# Mutating a nanobody against TsaB

The target is TsaB, the type 1 dimerization subunit of the tRNA (adenosine(37)-N6)-threonylcarbamoyltransferase complex, from unclassified Betaproteobacteria.

Target sequence: MNLLAIDTSTDFCSVAASRGEALYSRHERAGQRQAETILGMVDEVLAEARIELAQIQGIAYGAGPGSFTGLRIAAGVTQGLALARGVGVIGVGSLLALSEEAGKDGAGGRMIACLDAHMGEVYHAAYRRAGAGWEEVSAPGLYRPEVVPVAPGRDWTGCGDGFAAYRERLVARLGECVAAIRPEAAPSARAVLKLAIPRFAAGDAKDAATAVPVYLRDKVALKTSERR

Starting nanobody, numbered sequentially: DVQLVESGGGLVQAGGSLRLSCAASGFTFSDYNMYWGRQAPGKGREWVSGINWIVPFTYYADSVKGRFTISRDNAKNTLYLQMNNLKPEDTALYYCARLGPSPGEPSYWGQGTQVTVSS

The predicted pose of the binder on its target:
């Protein structure tokens, strides 16, 4: 399948495409330049994959939680392109995409994903590898580090910039269950695409007009946190 | 509450031009993607064009590309569609929409303005 994926749920600008079994991607830290960067990056990835826009069969996007402005950029570009092509869309949770990225190439099968939600909080989820996908151990939620859910068992990998922002507090809460921390890991369009491919194949795509991001924090509070 | 009110439709000869307007109220217009759709008699709704709120991105259906131009004036809370070189197959009820790419928000549609292109 010829698929496109976009993720701007953190300060990265990330685009991926598939052509059959081949994957092509760009993943660059853009910060506040996401809006001016994303379309050029889509053009570059599609050119590398030798896919014309008219040949796209579906579009996946990082659906959140994450950056308020970033989530709206990914959703808005996805919706516009999908409407233009008459194709369906799939939203992929950003904490799940983070876990897939951190666990790629057999790097680990037990992920505690945390993204910095600002204002002293993290977005948190926990996943365990199940075949090519993931089993949800803790659903996405918004927490102070001191009260994140504690996953059962040991050998968990903490991943995401929540572990950069609140390392000591998260380690104190999670204790010995976390064996490794990868604070540099971030959601990527490659991970979004890999997670979306079996869902497109199963016919789970949605009408672009009805797709919305997931927010775990009130929009007003989220806008305020991004201005700091 | 959210209101979208279209205007500028009418009867026009093939090859002619019209400019549609959509006056928006009840929300922060500059924060949203905006779209034009149309519905011809006895047919389903068709997306025509869209304009992004922050990315310099406009979308056009293949059937109108090169003939239609979408624009917005955020100071006036108004969405526009300039339609040039009109064809009989462009005859439809044209409506603007704010789609719900924002969290928890429904999509909103105007009532539409009729465009009729005579041959």
């Amino acid at each position: 399948m010829n698929l496109l994926a976009i993720d701007t749920s953190t300060d990265f600008c990330s685009v991926a495409a598939s052509r059959g079994e081949a994957l092509y991607s760009r993943h660059e830290r853009a910060g506040q330049r996401q809006a001016e960067t994303i379309l050029g990056m889509v053009d570059e990835v599609l050119a590398e994959a030798r896919i014309e826009l008219a040949q796209i069969q579906g579009i996946a996007y990082g659906a959140g939680p994450g950056s308020f402005t970033g989530l709206r950029i990914a959703a808005g570009v996805t919706q516009g392109l999908a409407l233009a092509r008459g194709v369906g869309v799939i939203g992929v949770g950003s904490l799940l995409a983070l876990s897939e990225e951190a666990g790629k190439d057999g790097a680990g099968g037990r992920m505690i994903a945390c993204l910095d939600a600002h204002m002293g909080e993290v977005y948190h989820a926990a996943y365990r590898r199940a075949g090519a996908g993931w089993e949800e151990v803790s659903a996405p939620g918004l927490y102070r580090p001191e009260v994140v859910p504690v996953a059962p068992g040991r050998d968990w990998t903490g991943c995401g910039d929540g572990f950069a922002a609140y390392r000591e507090r998260l380690v104190a809460r999670l204790g010995e269950c976390v064996a490794a921390i990868r604070p540099e890991a971030a959601p990527s369009a490659r991970a979004v695409l890999k997670l979306a491919i079996p869902r497109f194949a199963a016919g789970d795509a949605k009408d672009a007009a009805t797709a919305v991001p997931v927010y775990l924090r009130d929009k007003v509070a989220l806008k305020t946190s991004e201005r700091r | 509450d959210v209101q979208l009110v279209e205007s500028g439709g009418g009867l026009v000869q093939a090859g002619g031009s019209l400019r549609l307007s959509c006056a928006a109220s009840g929300f922060t217009f500059s924060d949203y993607n905006m779209y034009w759709g149309r519905q011809a008699p006895g047919k389903g709704r068709e997306w025509v064009s869209g304009i992004n709120w922050i990315v310099p991105f406009t979308y056009y259906a293949d059937s109108v590309k090169g003939r239609f131009t979408i624009s917005r004036d955020n100071a006036k809370n108004t969405l526009y569609l300039q339609m040039n070189n009109l064809k009989p197959e462009d005859t439809a009820l044209y409506y603007c929409a704010r789609l719900g790419p924002s969290p928890g928000e429904p999509s909103y549609w105007g009532q539409g303005t009729q465009v009729t292109v005579s041959s």

All structures and effects on binding described here are computed predictions, not laboratory measurements.

## CDR1 and CDR2 against the target's helices

What does tyrosine do in place of the binder's Phe57?

Predicted affinity falls, and the starting design remains the parent sequence. Phe57, in CDR2, rests against target Leu39, Gly80 and Leu81. An added hydroxyl may suit this nonpolar patch poorly, though the candidate cannot be placed reliably enough to tell.

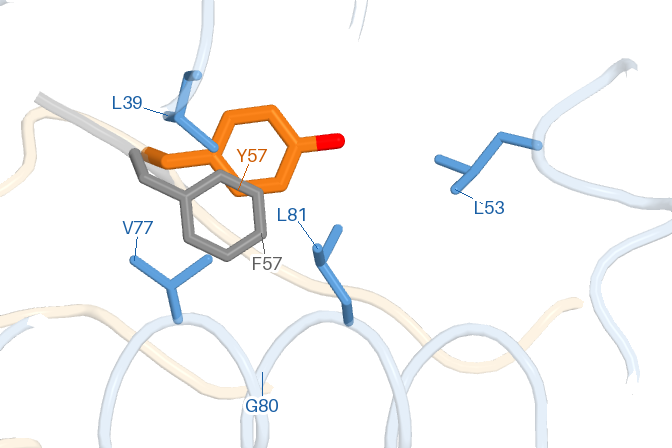
Tyrosine (orange) in place of Phe57 (gray), with target residues including Leu39, Gly80 and Leu81 in blue. In every panel, a dashed line is a polar contact in that particular model; the description keeps to bonds found in a majority of the models.

How about glutamine in place of Asp31, with phenylalanine in place of Ile54?

This candidate is expected to be a weaker binder and is set aside. In the parent sequence, Asp31 of CDR1 makes a backbone hydrogen bond to target Arg72 and a salt bridge with target Lys223, while Ile54 of CDR2 meets target Ala35 and Ile73. No dependable complex emerges, so the lost charge, the bulkier ring or both could be responsible.

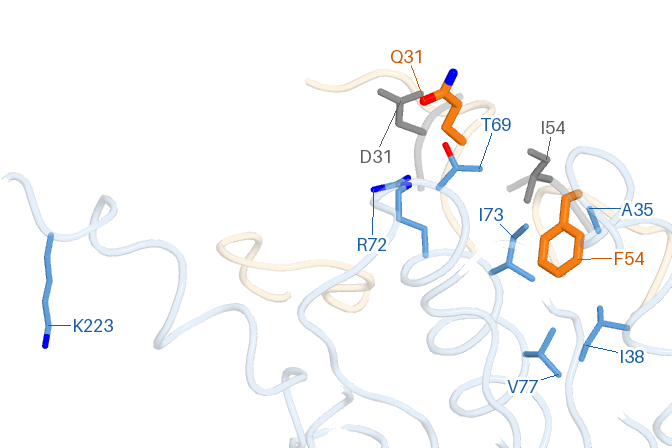
Glutamine in place of Asp31 and phenylalanine in place of Ile54, near target Ala35, Arg72, Ile73 and Lys223.

What follows from isoleucine in place of Asn52?

Predicted affinity rises, making this the parent sequence. The CDR2 asparagine only grazes target Gly76 and Val77, whereas isoleucine settles on target Gly80. Glycine leaves a helix surface open, and a compact hydrophobic side chain plausibly covers it well. The binder shifts and its Asn33 gains a hydrogen bond to target Gln79, although salt bridges to target Lys223 and Arg85 and a contact with target Ile38 disappear.

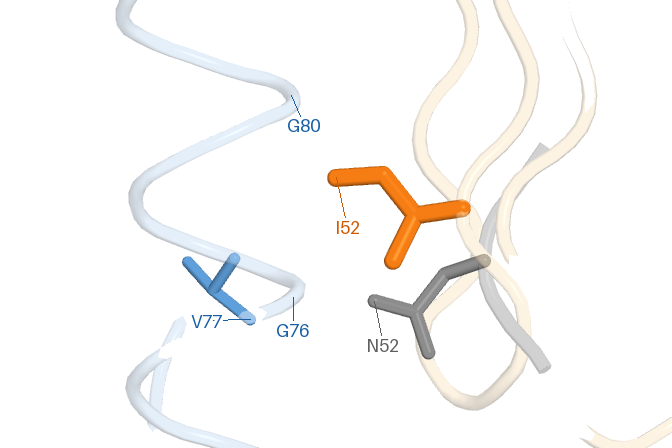
Isoleucine in place of Asn52, beside target Gly76, Val77 and Gly80.

And threonine in place of Asp31?

The candidate is predicted to bind more weakly, so aspartate stays. The backbone hydrogen bond to target Arg72 survives, but binder Asn33 loses its bond to target Gln79, Tyr35 its packing there, and Trp53 its packing on target Arg72. Aspartate may help hold these neighbors in position.

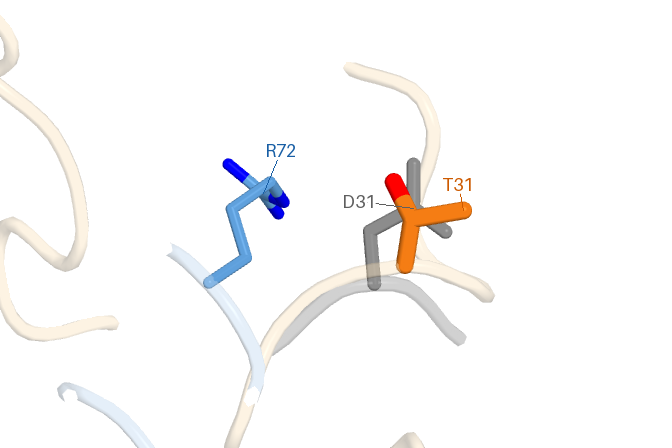
Threonine in place of Asp31, with target Arg72.

## CDR3 and CDR2 across the binding surface

What happens with tryptophan in place of Gly100?

Predicted affinity is about unchanged, and glycine is retained. This CDR3 glycine hardly reaches target Val212, while tryptophan lies against target Ala75, Gln79 and Val212. However, the binder moves and its Leu99 leaves target Gln79, so the new packing may merely replace the old.

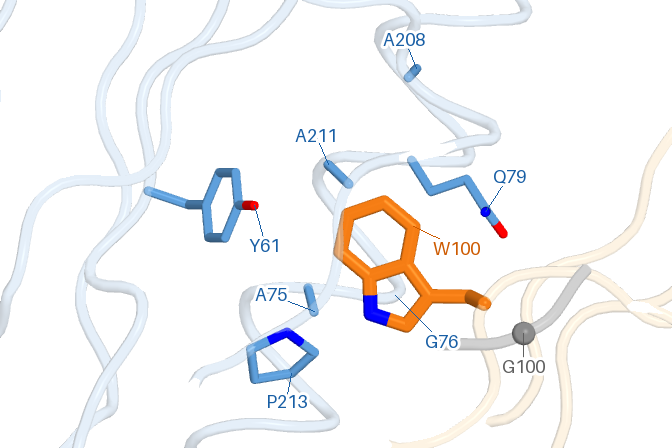
Tryptophan in place of Gly100, near target Ala75, Gln79 and Pro213.

What about leucine in place of Ser102, with lysine in place of Pro106?

The candidate is predicted to bind more tightly, and both CDR3 mutations enter the parent sequence. Serine's hydrogen bond to target Arg72 gives way to leucine packing against target Phe68, Arg72 and Tyr215, whose rings and long side chains offer nonpolar surface. Position 106 makes no lasting target contact before or after. Leucine seems the likelier contributor, but neither mutation is tried alone.

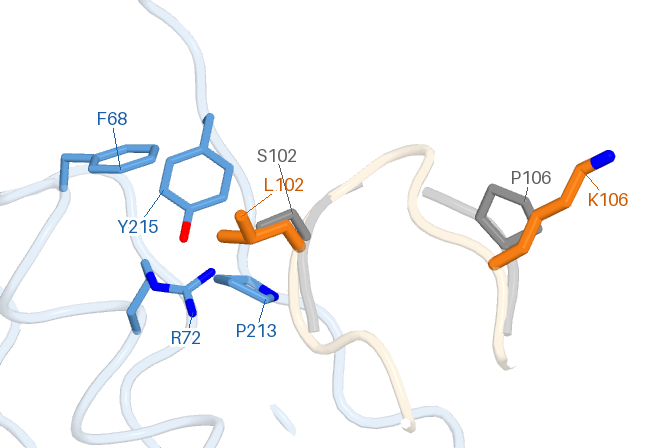
Leucine in place of Ser102 and lysine in place of Pro106, with target Phe68, Arg72 and Tyr215.

How does methionine in place of Ile52 fare alongside threonine in place of Leu102?

A weaker binder is expected, and neither is kept. Ile52 now covers target Val77 and Gly80, but methionine reaches only Val77, and the smaller, polar threonine holds none of leucine's contacts. The binder shifts, regaining the salt bridge to target Arg85 but losing Asn33's bond to target Gln79. Reduced packing at either site could explain the result.

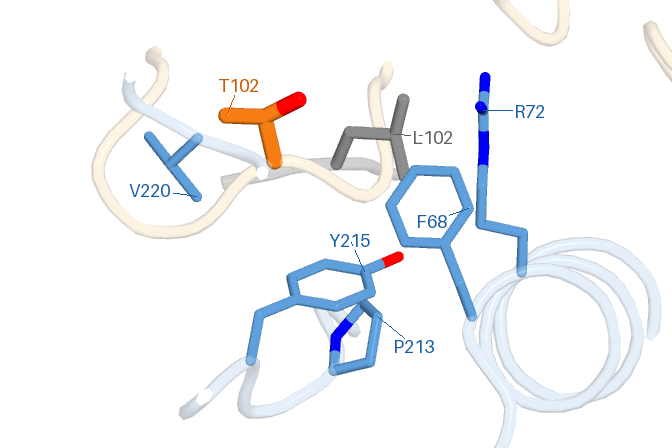
Threonine in place of Leu102, near target Phe68, Arg72 and Tyr215.

What comes of aspartate in place of Pro101, with serine in place of Leu102?

Predicted affinity holds roughly steady, so the parent sequence stands. Pro101 only skims the target, whereas aspartate forms salt bridges with target Arg72 and Lys219. Of leucine's partners, serine keeps just target Tyr215, and binder Ile52 leaves target Gly80. The new charge pairs may offset the lost packing.

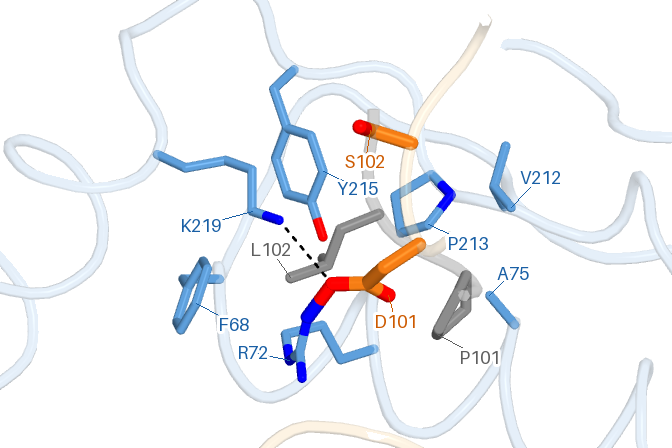
Aspartate in place of Pro101 and serine in place of Leu102, with target Arg72, Tyr215 and Lys219.

What does isoleucine do in place of Pro56?

It is predicted to make binding weaker and is dropped. The CDR2 proline touches target Leu39, but isoleucine finds no steady partner. Binder Val55 and Asn33 also lose packing on target Val77 and Gly76, respectively, suggesting that proline's rigid ring helps shape the loop.

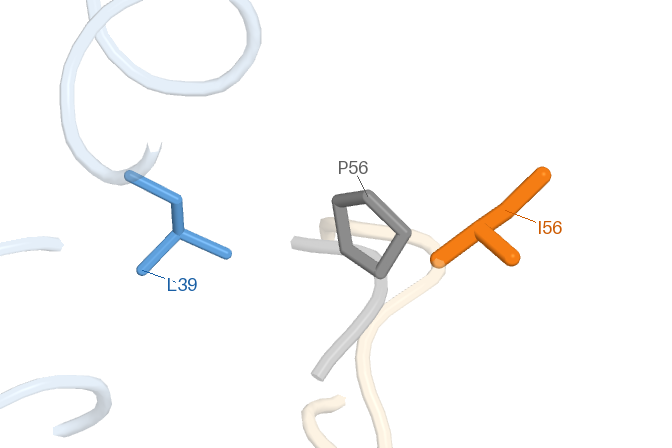
Isoleucine in place of Pro56, beside target Leu39.

And lysine in place of Trp53, with proline in place of Leu102?

Predicted affinity falls sharply, leaving the parent sequence as it is. Trp53 lies against target Arg72 and Ile73, and Leu102 meets that same arginine. Lysine might repel it and proline might distort CDR3, but there is no trustworthy arrangement in which to check either idea.

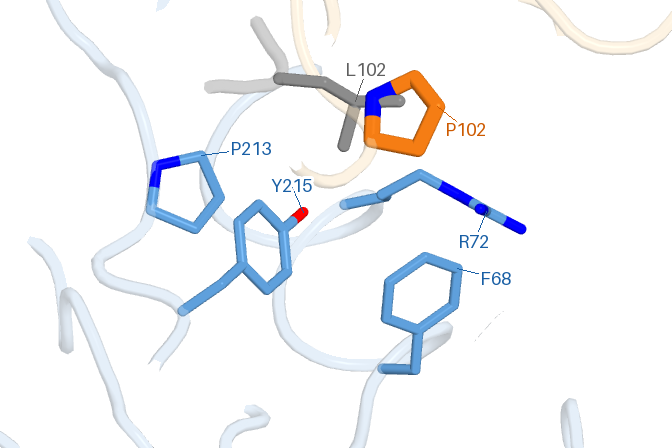
Proline in place of Leu102, near target Phe68, Arg72 and Tyr215.

What happens with glycine in place of Pro101?

This candidate is expected to be a stronger binder and becomes the parent sequence. Like proline, glycine only brushes target Val212 and Pro213. Elsewhere, binder Gly100 gains a backbone hydrogen bond to target Gln79, Asp31 a salt bridge with target Arg72, and Tyr59 packing on target Leu83, while Leu102 leaves target Phe68. Glycine's flexibility may let the surrounding residues seat themselves better.

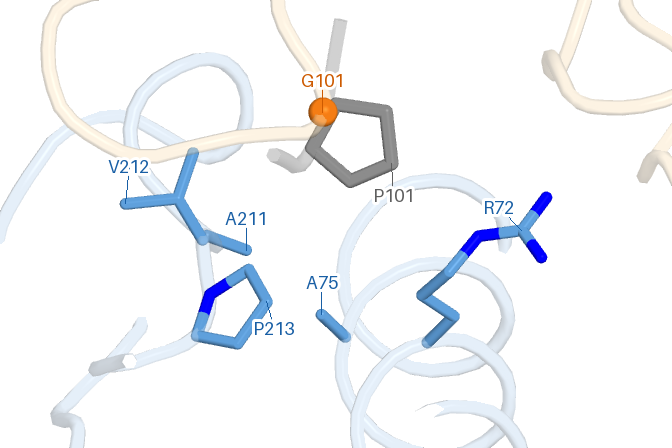
Glycine in place of Pro101, with target Arg72, Val212 and Pro213.

## The helix around target Gly80 and the interface rim

How about tyrosine in place of Asn33, with glutamine in place of Ile52?

The pair is predicted to bind far more weakly and is discarded. Binder Asn33 hydrogen-bonds to target Gln79 and the backbone of target Gly76, while Ile52 covers target Val77 and Gly80. A large ring and a polar amide may fit this close approach badly, though the candidate's placement is too uncertain to show it.

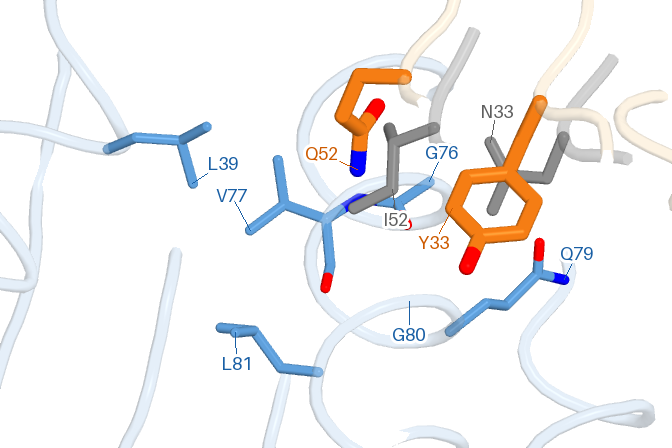
Tyrosine in place of Asn33 and glutamine in place of Ile52, near target Gly76, Val77, Gln79 and Gly80.

What follows from arginine in place of Glu105?

Predicted affinity falls, so glutamate remains. Neither residue holds a steady target contact at this CDR3 position, and the contacts do not explain the result. Glu105 pairs with target Lys219 in the starting design, so longer-range charge repulsion is one possibility.

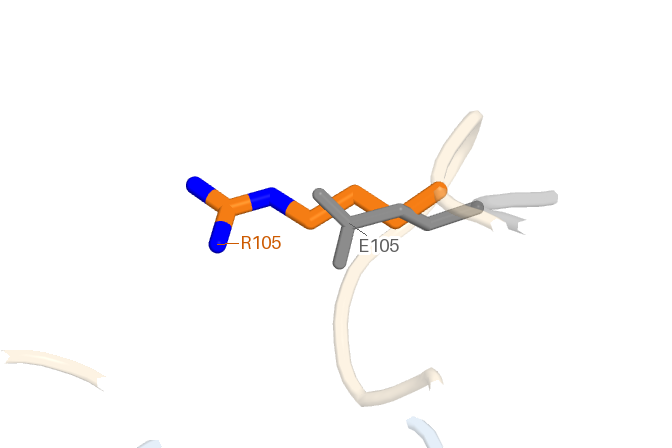
Arginine in place of Glu105, with no target residue close enough to draw.

What does tyrosine do in place of Ile52?

A much weaker binder is expected, and isoleucine stays. The fit against target Val77 and Gly80 gives way to a complex that cannot be modelled with confidence. This mutation comes alone, and it suggests that there is too little room here for an aromatic ring.

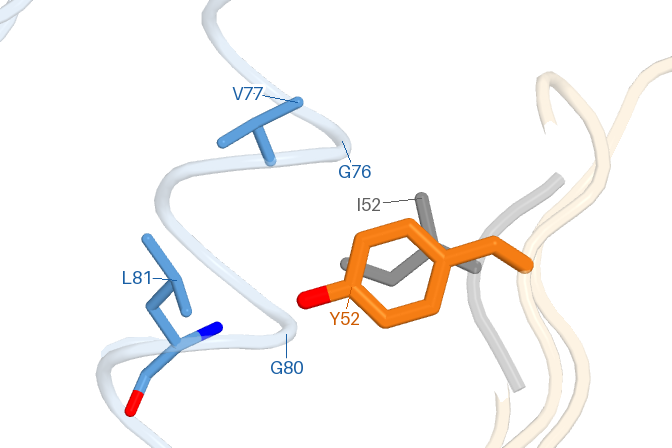
Tyrosine in place of Ile52, beside target Val77, Gly80 and Leu81.

What about tyrosine in place of Phe57, with proline in place of Leu99?

Predicted affinity falls steeply, and neither is carried forward. Phe57 by now sits against target Leu53, Leu81 and Ala84, whereas tyrosine meets only target Leu39. In CDR3, proline keeps leucine's contacts with target Gln79 and Ala209 and adds target Leu83, yet binder Tyr35 loses both its hydrogen bond and its packing with Gln79. Either disturbance could matter.

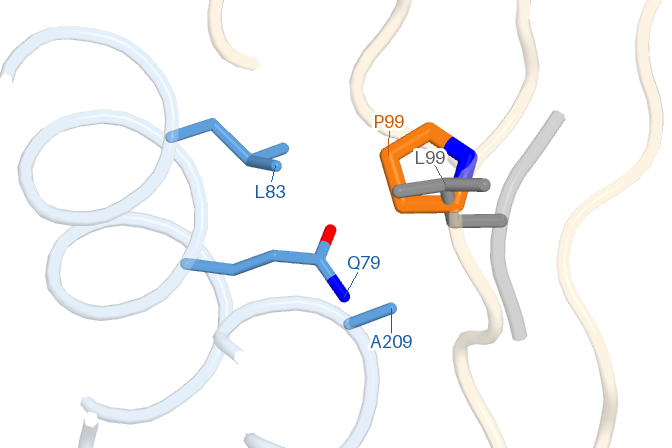
Proline in place of Leu99, with target Gln79, Leu83 and Ala209.

How does histidine in place of Ile52 fare with tyrosine in place of Phe57?

The candidate is predicted to bind much more weakly and is not adopted. It has no reliable placement on the target. Both mutations bring polar groups to nonpolar sites, around target Val77 and Leu81, and burying them may be costly.

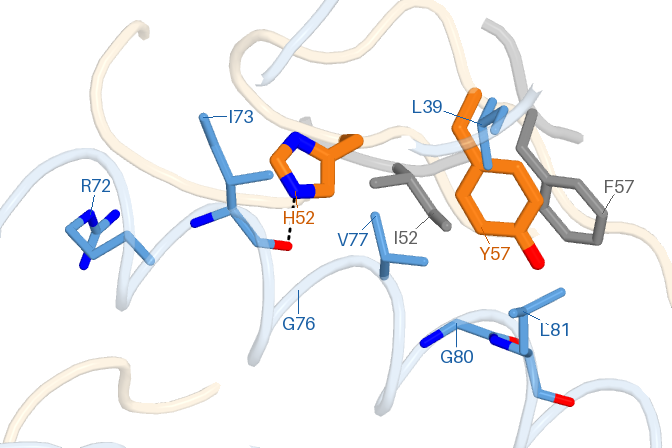
Histidine in place of Ile52 and tyrosine in place of Phe57, near target Leu39, Val77, Gly80 and Leu81.

## The whole interface

The best design carries isoleucine in place of Asn52, glycine in place of Pro101, leucine in place of Ser102 and lysine in place of Pro106. It is predicted to bind far more tightly than the starting nanobody, with moderate confidence in the modelled interface.

Its sequence: DVQLVESGGGLVQAGGSLRLSCAASGFTFSDYNMYWGRQAPGKGREWVSGIIWIVPFTYYADSVKGRFTISRDNAKNTLYLQMNNLKPEDTALYYCARLGGLPGEKSYWGQGTQVTVSS

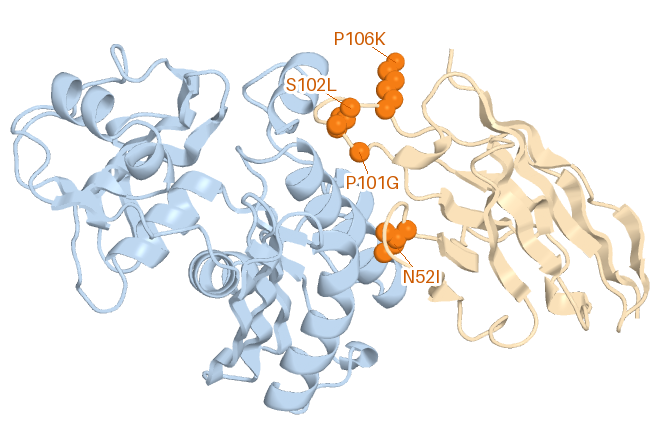
The final complex, with the target pale blue, the binder pale orange and side chains that differ from the start as orange spheres.

The predictions favor a hydrophobic CDR2 against the target's helices: compact isoleucine at 52 over target Val77 and Gly80, proline at 56 and phenylalanine at 57, with Trp53, Ile54 and Val55 completing the patch. Binder Asn33, Tyr35 and the Gly100 backbone supply hydrogen bonds to target Gln79, and Asp31 pairs with target Arg72. In CDR3, they favor flexible glycine at 101 and probably leucine at 102, against target Tyr215.

They disfavor aromatic or polar side chains at binder position 52, tyrosine at 57, isoleucine at 56, threonine at 31 and arginine at 105. Extra bulk at 100 adds contacts without raising predicted affinity.